The target is a PilZ domain-containing protein, from a family known for sensing the bacterial messenger cyclic di-GMP. The binder is a nanobody, numbered sequentially along its chain, as is the target.

Target sequence: MTERRKLERIDVDEVAYMFGDGASSRCRVLNMSEHGAAIELPSKRFVNSTFKLMLEKDRTVYSCRLIWSNDNRIGVSFE

Starting nanobody: QVQLVESGGGLVQPGGSLRLSCAASGSSSNFNFRGWYRQAPGKQRELVAHILSDGYTGYADSVKGRFTISRDNAKNTVYLQMNSLKPEDTAVYYCNESDNVPDPDYGYYGSEDDSWGQGTQVTVSS

The predicted pose of the binder on its target:
């Protein structure tokens, strides 16, 4: 099932951590909605198609599926 | 620099099957996305199926359940098994390799900066 992103995203600037296999990577959430987020990585790199994302501010954890990538930015949907 | 060569196209009757192959040469050890696009006359090129570097696969709704994408890493080759073919599947099929995964908000048309094969014709007609 392929879904388009919501038309309204809330711009944020939040530190988060990507994890799912025993290691974590710091990243920055650029915008988000209840259905997904745009994330900026410190550098261009491989990203698994599924992973967990934890927001630093409140420790909320999202289960993410990779939707798109462009250089060091990725878009995800929340499962 | 990656070169992609498609094969396996042809003429087939409705309900038939074809298997497309896309061999890559010139070593692209860091690809994130390999896919098959198709373009029918007068239409925009559309993504049909894709496979990510971690093995995740995706399909257009119009082919889900009928087409299967797979790869053989030892041969650096990606396959598209097409079953239960319909006249609306008639198109030139292009294989594609990209460092990026296309953004669905801008559609699945591919980028000129990606690596593309020259295309293989698939015709489904009685």
């Amino acid at each position: 099932m392929t879904e388009r992103r919501k038309l309204e995203r809330i711009d944020v600037d939040e530190v988060a951590y990507m994890f799912g296999d025993g290691a974590s990577s710091r990243c920055r959430v650029l915008n988000m909605s209840e259905h997904g987020a745009a994330i900026e990585l410190p550098s261009k790199r491989f990203v698994n198609s599924t992973f967990k994302l934890m927001l630093e501010k409140d420790r909320t954890v999202y289960s993410c599926r990779l939707i798109w990538s462009n250089d060091n930015r990725i878009g995800v949907s929340f499962e | 620099q990656v070169q992609l060569v498609e094969s396996g196209g042809g003429l087939v009757q409705p309900g038939g099957s074809l298997r497309l192959s896309c061999a890559a040469s010139g070593s692209s050890s860091n690809f994130n996305f390999r896919g098959w696009y198709r373009q029918a006359p007068g239409k925009q090129r559309e993504l049909v199926a894709h496979i990510l570097s971690d093995g995740y696969t995706g399909y257009a709704d119009s082919v889900k359940g009928r087409f299967t994408i797979s790869r053989d890493n030892a041969k650096n080759t990606v396959y598209l098994q097409m079953n239960s073919l319909k006249p609306e599947d008639t198109a030139v099929y292009y294989c594609n390799e990209s460092d990026n995964v296309p953004d669905p908000d801008y559609g699945y048309y591919g980028s000129e900066d990606d690596s593309w094969g020259q295309g293989t014709q698939v015709t489904v007609s009685s």

The site takes in a target loop from Lys44 to Ser49, strand residues Arg65 to Asn70, the neighboring Asp71, and helical Thr2 and Arg5. Every structure and binding effect here is predicted, not measured. Each trial makes its swaps on the running best, initially the starting nanobody.

## Trial 1: Positions 59, 102 and 103

Problem: What does Y59K+P102F+D103M do, adding positive charge to CDR2 and hydrophobic bulk to CDR3?

Solution: Computed binding goes down. Neither this variant nor the start has a reliable placement on the target, so contacts offer no explanation.

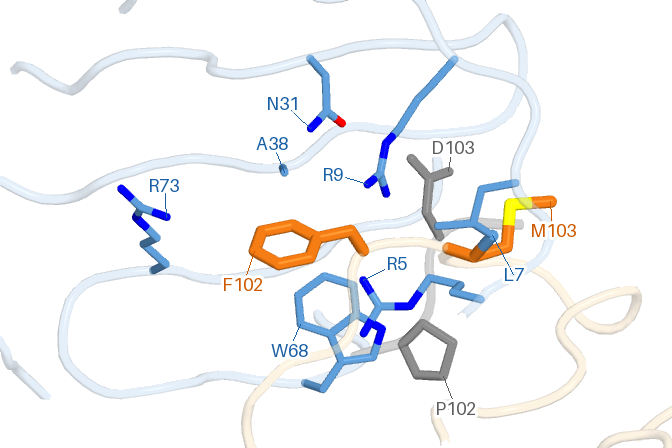
P102F and D103M near target Arg5, Leu7 and Trp68, designs overlaid, with old side chains gray, new ones orange and target residues blue. Each close-up shows one of several predicted models, with close polar atoms joined by dashes; the text counts only contacts that most of the models share.

## Trial 2: Two serines

Problem: How does D54S+D105S fare, removing an acid each from CDR2 and CDR3?

Solution: It sends computed binding down. The pose remains uncertain, and the start stays the running best.

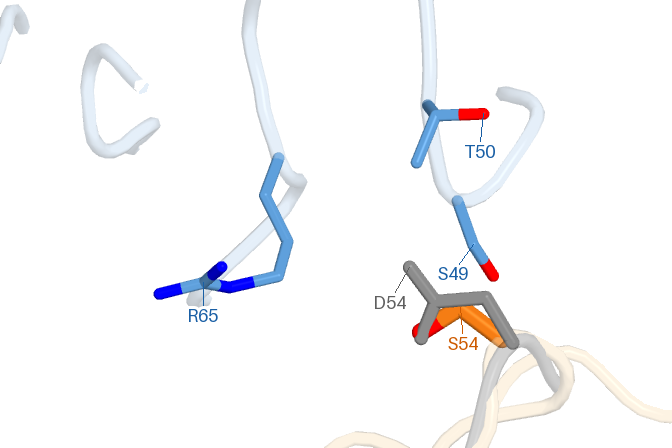
D54S near target Ser49, Thr50 and Arg65, designs overlaid.

## Trial 3: Moving a charge

Problem: What about N32D+D54S, which shifts a negative charge from CDR2 to CDR1?

Solution: Down goes computed binding, again without a trustworthy pose to interpret.

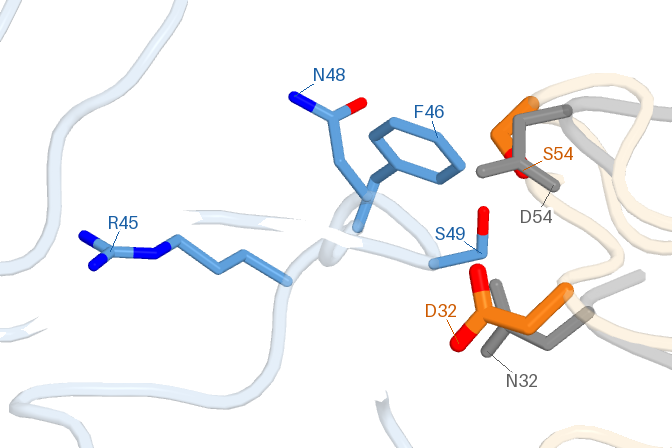
N32D and D54S beside target Arg45, Phe46, Asn48 and Ser49.

## Trial 4: A proline in CDR3

Problem: What follows when P104A frees the backbone from a proline ring?

Solution: Computed binding falls. Loop stiffness may matter, but no dependable contacts support that guess.

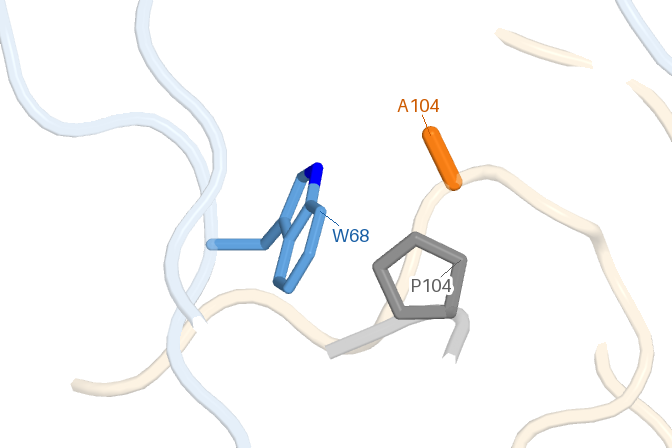
P104A near target Trp68, designs overlaid.

## Trial 5: Moving a ring

Problem: What happens when D54Y+Y56S relocates a tyrosine within CDR2?

Solution: The pair takes computed binding down, and the nanobody's placement is still unresolved.

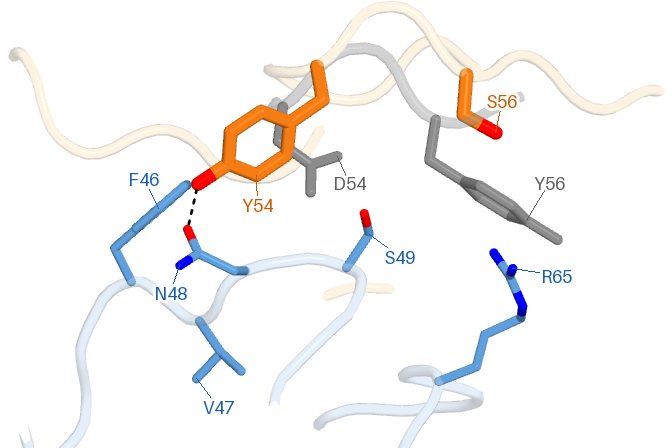
D54Y and Y56S near target Phe46, Asn48, Ser49 and Arg65.

## Trial 6: Position 99

Problem: What does D99F do, trading an acid for an aromatic ring early in CDR3?

Solution: Computed binding goes up, and this becomes the running best. A credible pose appears, with binder Phe99 against target Lys44, Arg45 and Phe46. The ring probably suits both the target's phenylalanine and the hydrocarbon stems of the two basic residues.

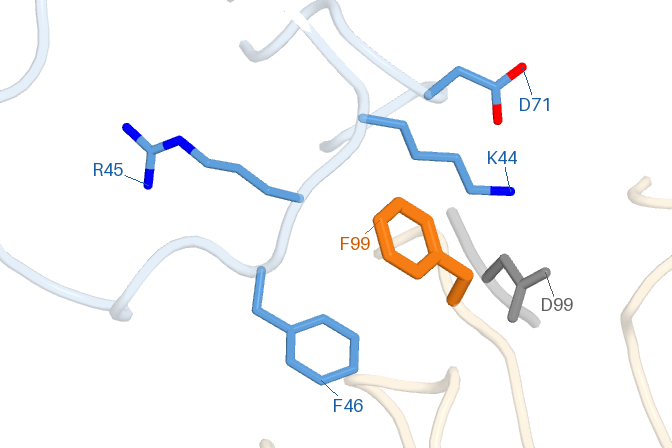
D99F with target Lys44, Arg45, Phe46 and Asp71.

## Trial 7: Three CDR3 swaps

Problem: How does F99Q+P102L+Y109T fare, replacing three rings with open chains?

Solution: Computed binding goes down sharply, and the pose becomes unreliable. In the running best, binder Pro102 only grazes target Ile67 and Trp68, and Tyr109 has no lasting contact. Losing Phe99's packing is the likeliest cause, though it is not isolated.

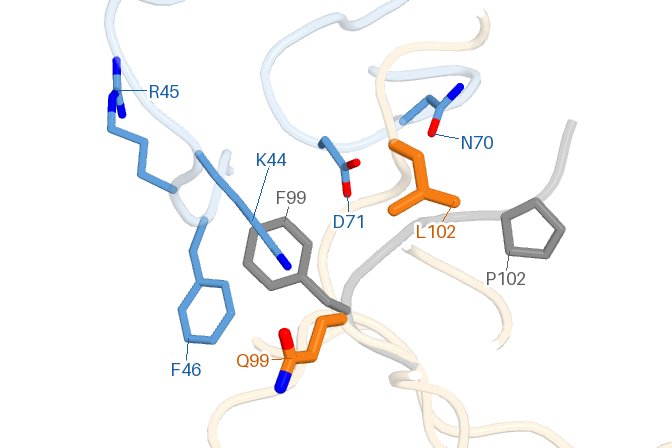
F99Q and P102L near target Lys44, Arg45, Phe46 and Asn70, designs overlaid.

## Trial 8: Two tyrosines and an isoleucine

Problem: What comes of N32Y+F99Y+P104I, spanning CDR1 and CDR3?

Solution: Computed binding drops. Binder Tyr32 keeps Asn32's contact with target Phe46, reaches Val47 and Leu66, and hydrogen-bonds to the Val47 backbone. But Tyr99 loses target Arg45, Ile104 gives up the proline's contact with target Ile67, and binder Asn100 loses a hydrogen bond to target Asp71. The CDR3 losses seem to outweigh the CDR1 gains.

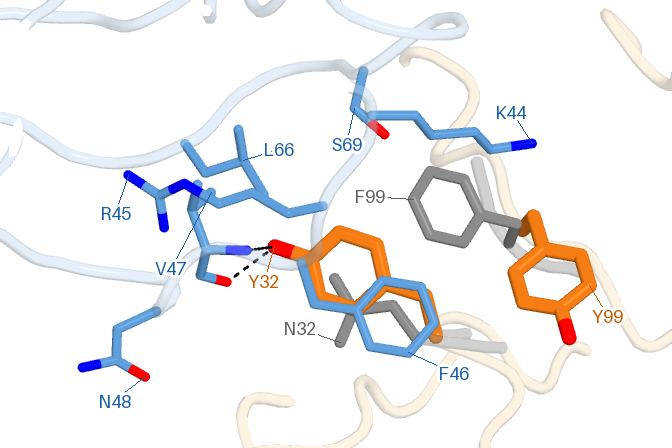
N32Y and F99Y with target Lys44, Arg45, Phe46, Val47 and Leu66.

## Trial 9: An arginine and a proline

Problem: What is the effect of N32R+D105P, in CDR1 and CDR3?

Solution: Computed binding goes far down, leaving no dependable pose. Binder Asn32 rests on target Phe46, while Asp105 just brushes target Arg4. Arginine may be unwelcome near the target's basic loop, or proline may distort CDR3.

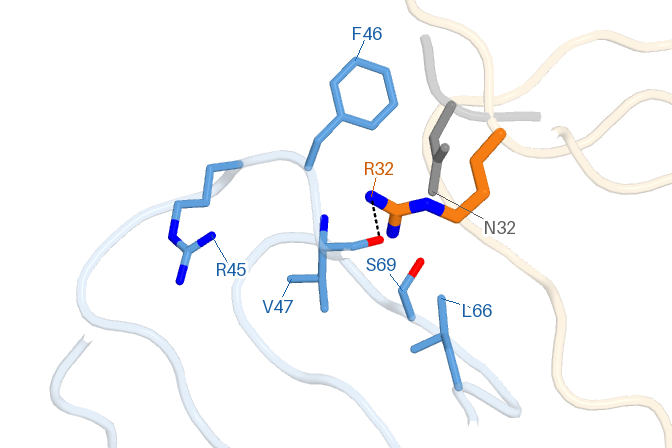
N32R near target Arg45, Phe46, Val47 and Ser69.

## Trial 10: An acid and an amide

Problem: How does F99D+Y109N fare, restoring the original acid in CDR3 and shrinking a tyrosine?

Solution: It brings computed binding down. Binder Asp99 forms a salt bridge with target Lys44 but misses Arg45 and Phe46, and binder Asn100 loses a hydrogen bond to target Asp71. Position 109 has no persistent contact either way. An exposed charge pair appears to be worth less than the ring's broad packing.

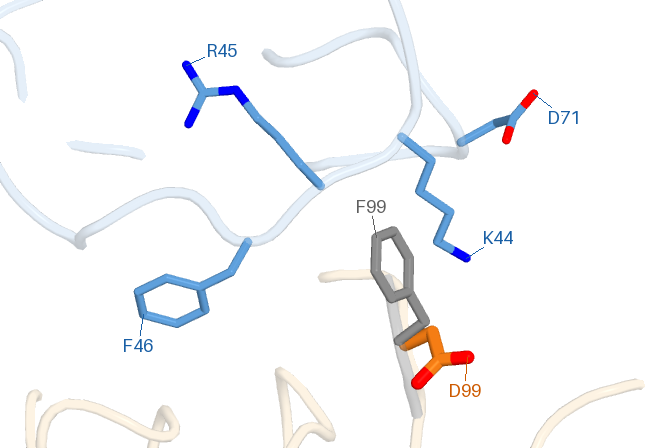
F99D with target Lys44, Arg45, Phe46 and Asp71.

## Trial 11: Neighbors in CDR3

Problem: What happens with F99L+N100T, which puts in two branched side chains?

Solution: Computed binding plunges, and the pose is no longer credible. Besides Phe99, this removes binder Asn100, which lies against target Ser69 and Asn70 and hydrogen-bonds to both the backbone and side chain of Asp71. Threonine is shorter and lacks the amide, so it probably cannot copy those bonds, but either swap could be responsible.

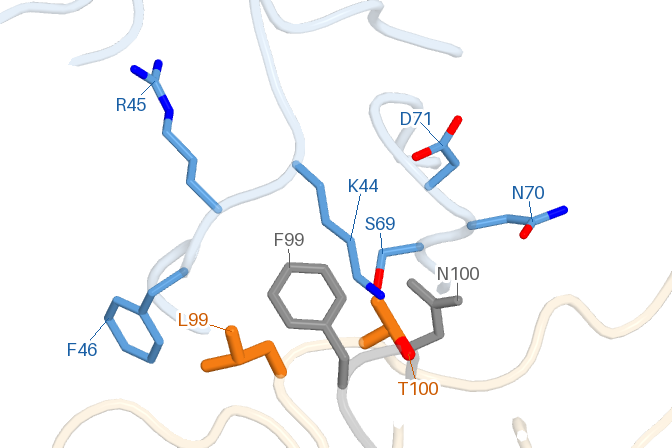
F99L and N100T near target Lys44, Phe46, Ser69, Asn70 and Asp71.

## Trial 12: Position 105

Problem: What does trimming a CDR3 acid with D105A do?

Solution: Computed binding stays about level, and the running best stands. The faint contact with target Arg4 disappears, as does binder Pro104's packing against target Ile67. Neither seems to contribute much in this design.

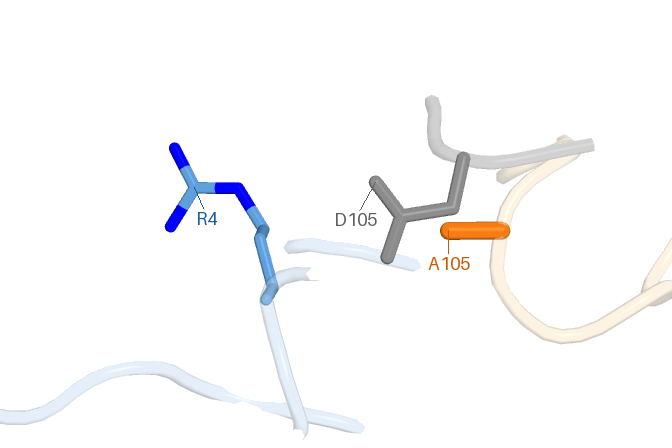
D105A near target Arg4.

## Trial 13: Positions 53 and 106

Problem: How does S53R+Y106F fare, lengthening a CDR2 side chain and removing a CDR3 hydroxyl?

Solution: Computed binding rises, and both swaps carry forward. Binder Arg53 reaches target Phe46, where serine made no regular contact; arginine's long stem and flat, charged tip suit an aromatic face. Binder Phe106 trades tyrosine's hydrogen bond to target Arg4 for packing against Thr2. Either change could supply the gain.

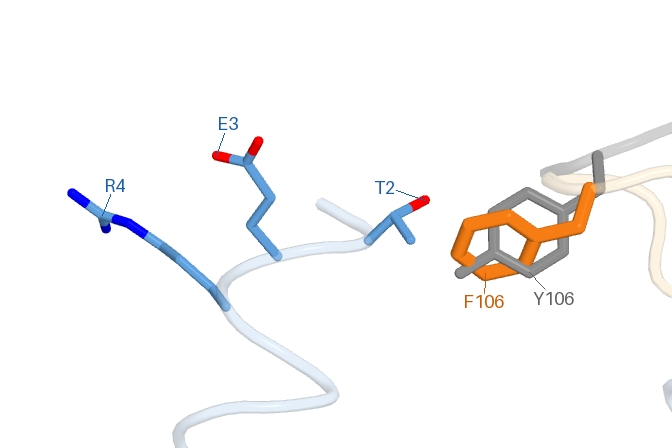
Y106F with target Thr2, Glu3 and Arg4.

## Trial 14: A glutamine and two prolines

Problem: What results from N32Q+Y108P+G110P, extending a CDR1 amide and constraining CDR3?

Solution: Up goes computed binding, and all three swaps join the running best. Binder Gln32 keeps the contact with target Phe46 and, one carbon longer, hydrogen-bonds to target Ser69 and the Val47 backbone.

Neither proline holds a contact, and Tyr108's packing and hydrogen bond with target Asn70 are lost. However, binder Tyr109 now lies against target Trp68 and Asn70, and binder Val101 against Ser69. The prolines may reshape the loop, though their share cannot be separated from glutamine's.

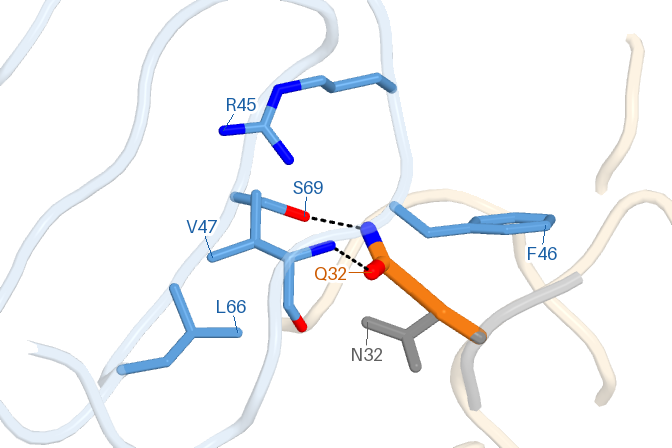
N32Q with target Phe46, Val47, Leu66 and Ser69.

## Trial 15: Position 54

Problem: What does D54E do, lengthening a CDR2 acid by one carbon?

Solution: Computed binding goes down. Like aspartate, binder Glu54 touches target Ser49 and hydrogen-bonds to its backbone and side chain, and it also reaches Asn48. The contacts do not explain the drop; holding a more flexible side chain still may carry a cost.

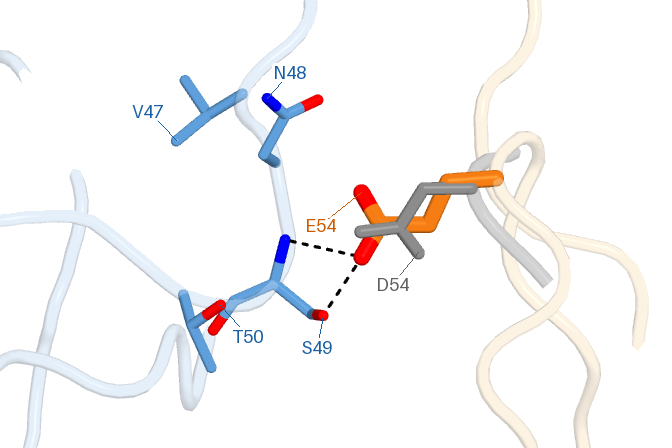
D54E with target Val47, Asn48, Ser49 and Thr50.

## Trial 16: Two phenylalanines

Problem: How does F99R+F106L fare, exchanging two CDR3 rings?

Solution: The result is lower computed binding. Binder Arg99 only skims target Phe46 and Ser69, perhaps repelled by Lys44 and Arg45. Binder Gln32 and Asn100 lose hydrogen bonds to target Ser69 and Asp71, respectively, and binder Val101 slips off Ser69.

Binder Leu106 meets target Thr2, where Phe106 now just grazes Arg5, and binder Asp54 gains target Asn48. These additions apparently cannot compensate.

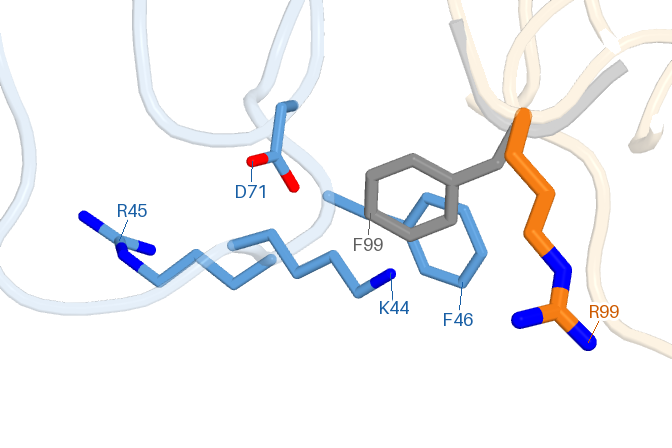
F99R with target Lys44, Arg45, Phe46 and Asp71.

## Trial 17: Positions 56, 102 and 105

Problem: What comes of Y56Q+P102F+D105E, across CDR2 and CDR3?

Solution: Computed binding goes down steeply, with no reliable pose left. In the running best, binder Tyr56 rests against target Ser49 and Arg65, Pro102 brushes target Ile67 and Trp68, and Asp105 meets target Thr2. Lost tyrosine packing or a reshaped CDR3 could each be to blame.

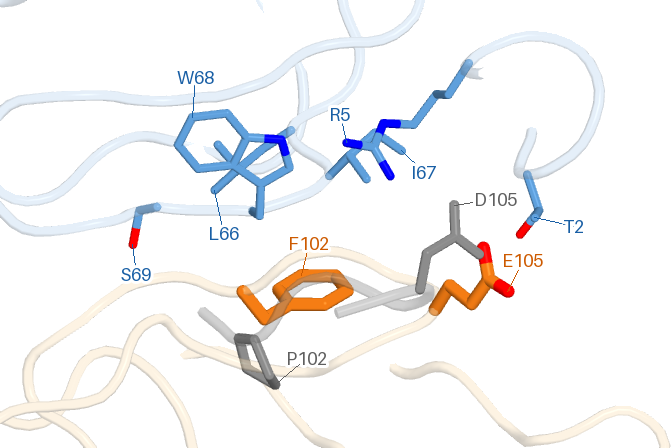
P102F and D105E near target Thr2, Arg5, Ile67 and Trp68, designs overlaid.

## What this target wants

The overall best comes from trial 14 and carries N32Q+S53R+D99F+Y106F+Y108P+G110P. Its computed binding is far above the start's, and its interface is predicted with confidence.

Final nanobody: QVQLVESGGGLVQPGGSLRLSCAASGSSSNFQFRGWYRQAPGKQRELVAHILRDGYTGYADSVKGRFTISRDNAKNTVYLQMNSLKPEDTAVYYCNESFNVPDPDFGPYPSEDDSWGQGTQVTVSS

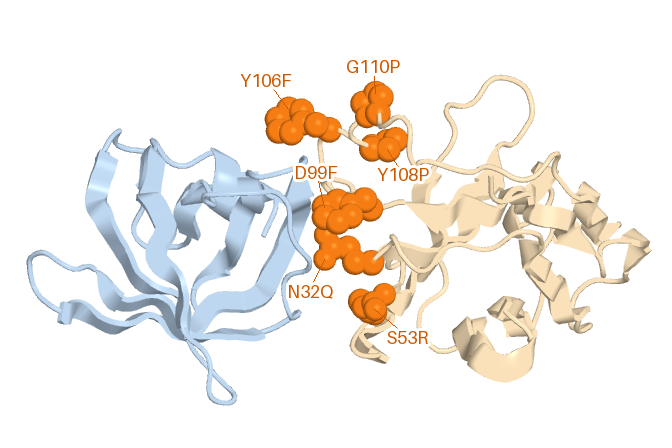
The final complex, with the target pale blue, the binder pale orange and side chains that differ from the start as orange spheres.

The predictions favor surrounding target Phe46. Phenylalanine at binder position 99 has the clearest support, since it helps on its own and every variant replacing it fares worse, albeit alongside other swaps. Binder Gln32 and Arg53 meet the same target ring, although each arrives as part of a group.

Around that patch, the models favor polar side chains of suitable reach: binder Gln32 for target Val47 and Ser69, Asn100 for target Asp71, and Asp54 for target Ser49. Binder Val101 pairs backbone to backbone with target Ser69, and Tyr56 covers target Ser49 and Arg65. Further out, binder Asp103 and Tyr109 lie against target Trp68, Pro104 meets Ile67, and Asp113 forms a salt bridge with Lys44.

The predictions argue against lengthening binder Asp54 or trading Phe99 for a charge and, less directly, against replacing Asn100, Tyr56 or Pro102. They also warn against chasing extra contacts, which can accompany lower computed binding.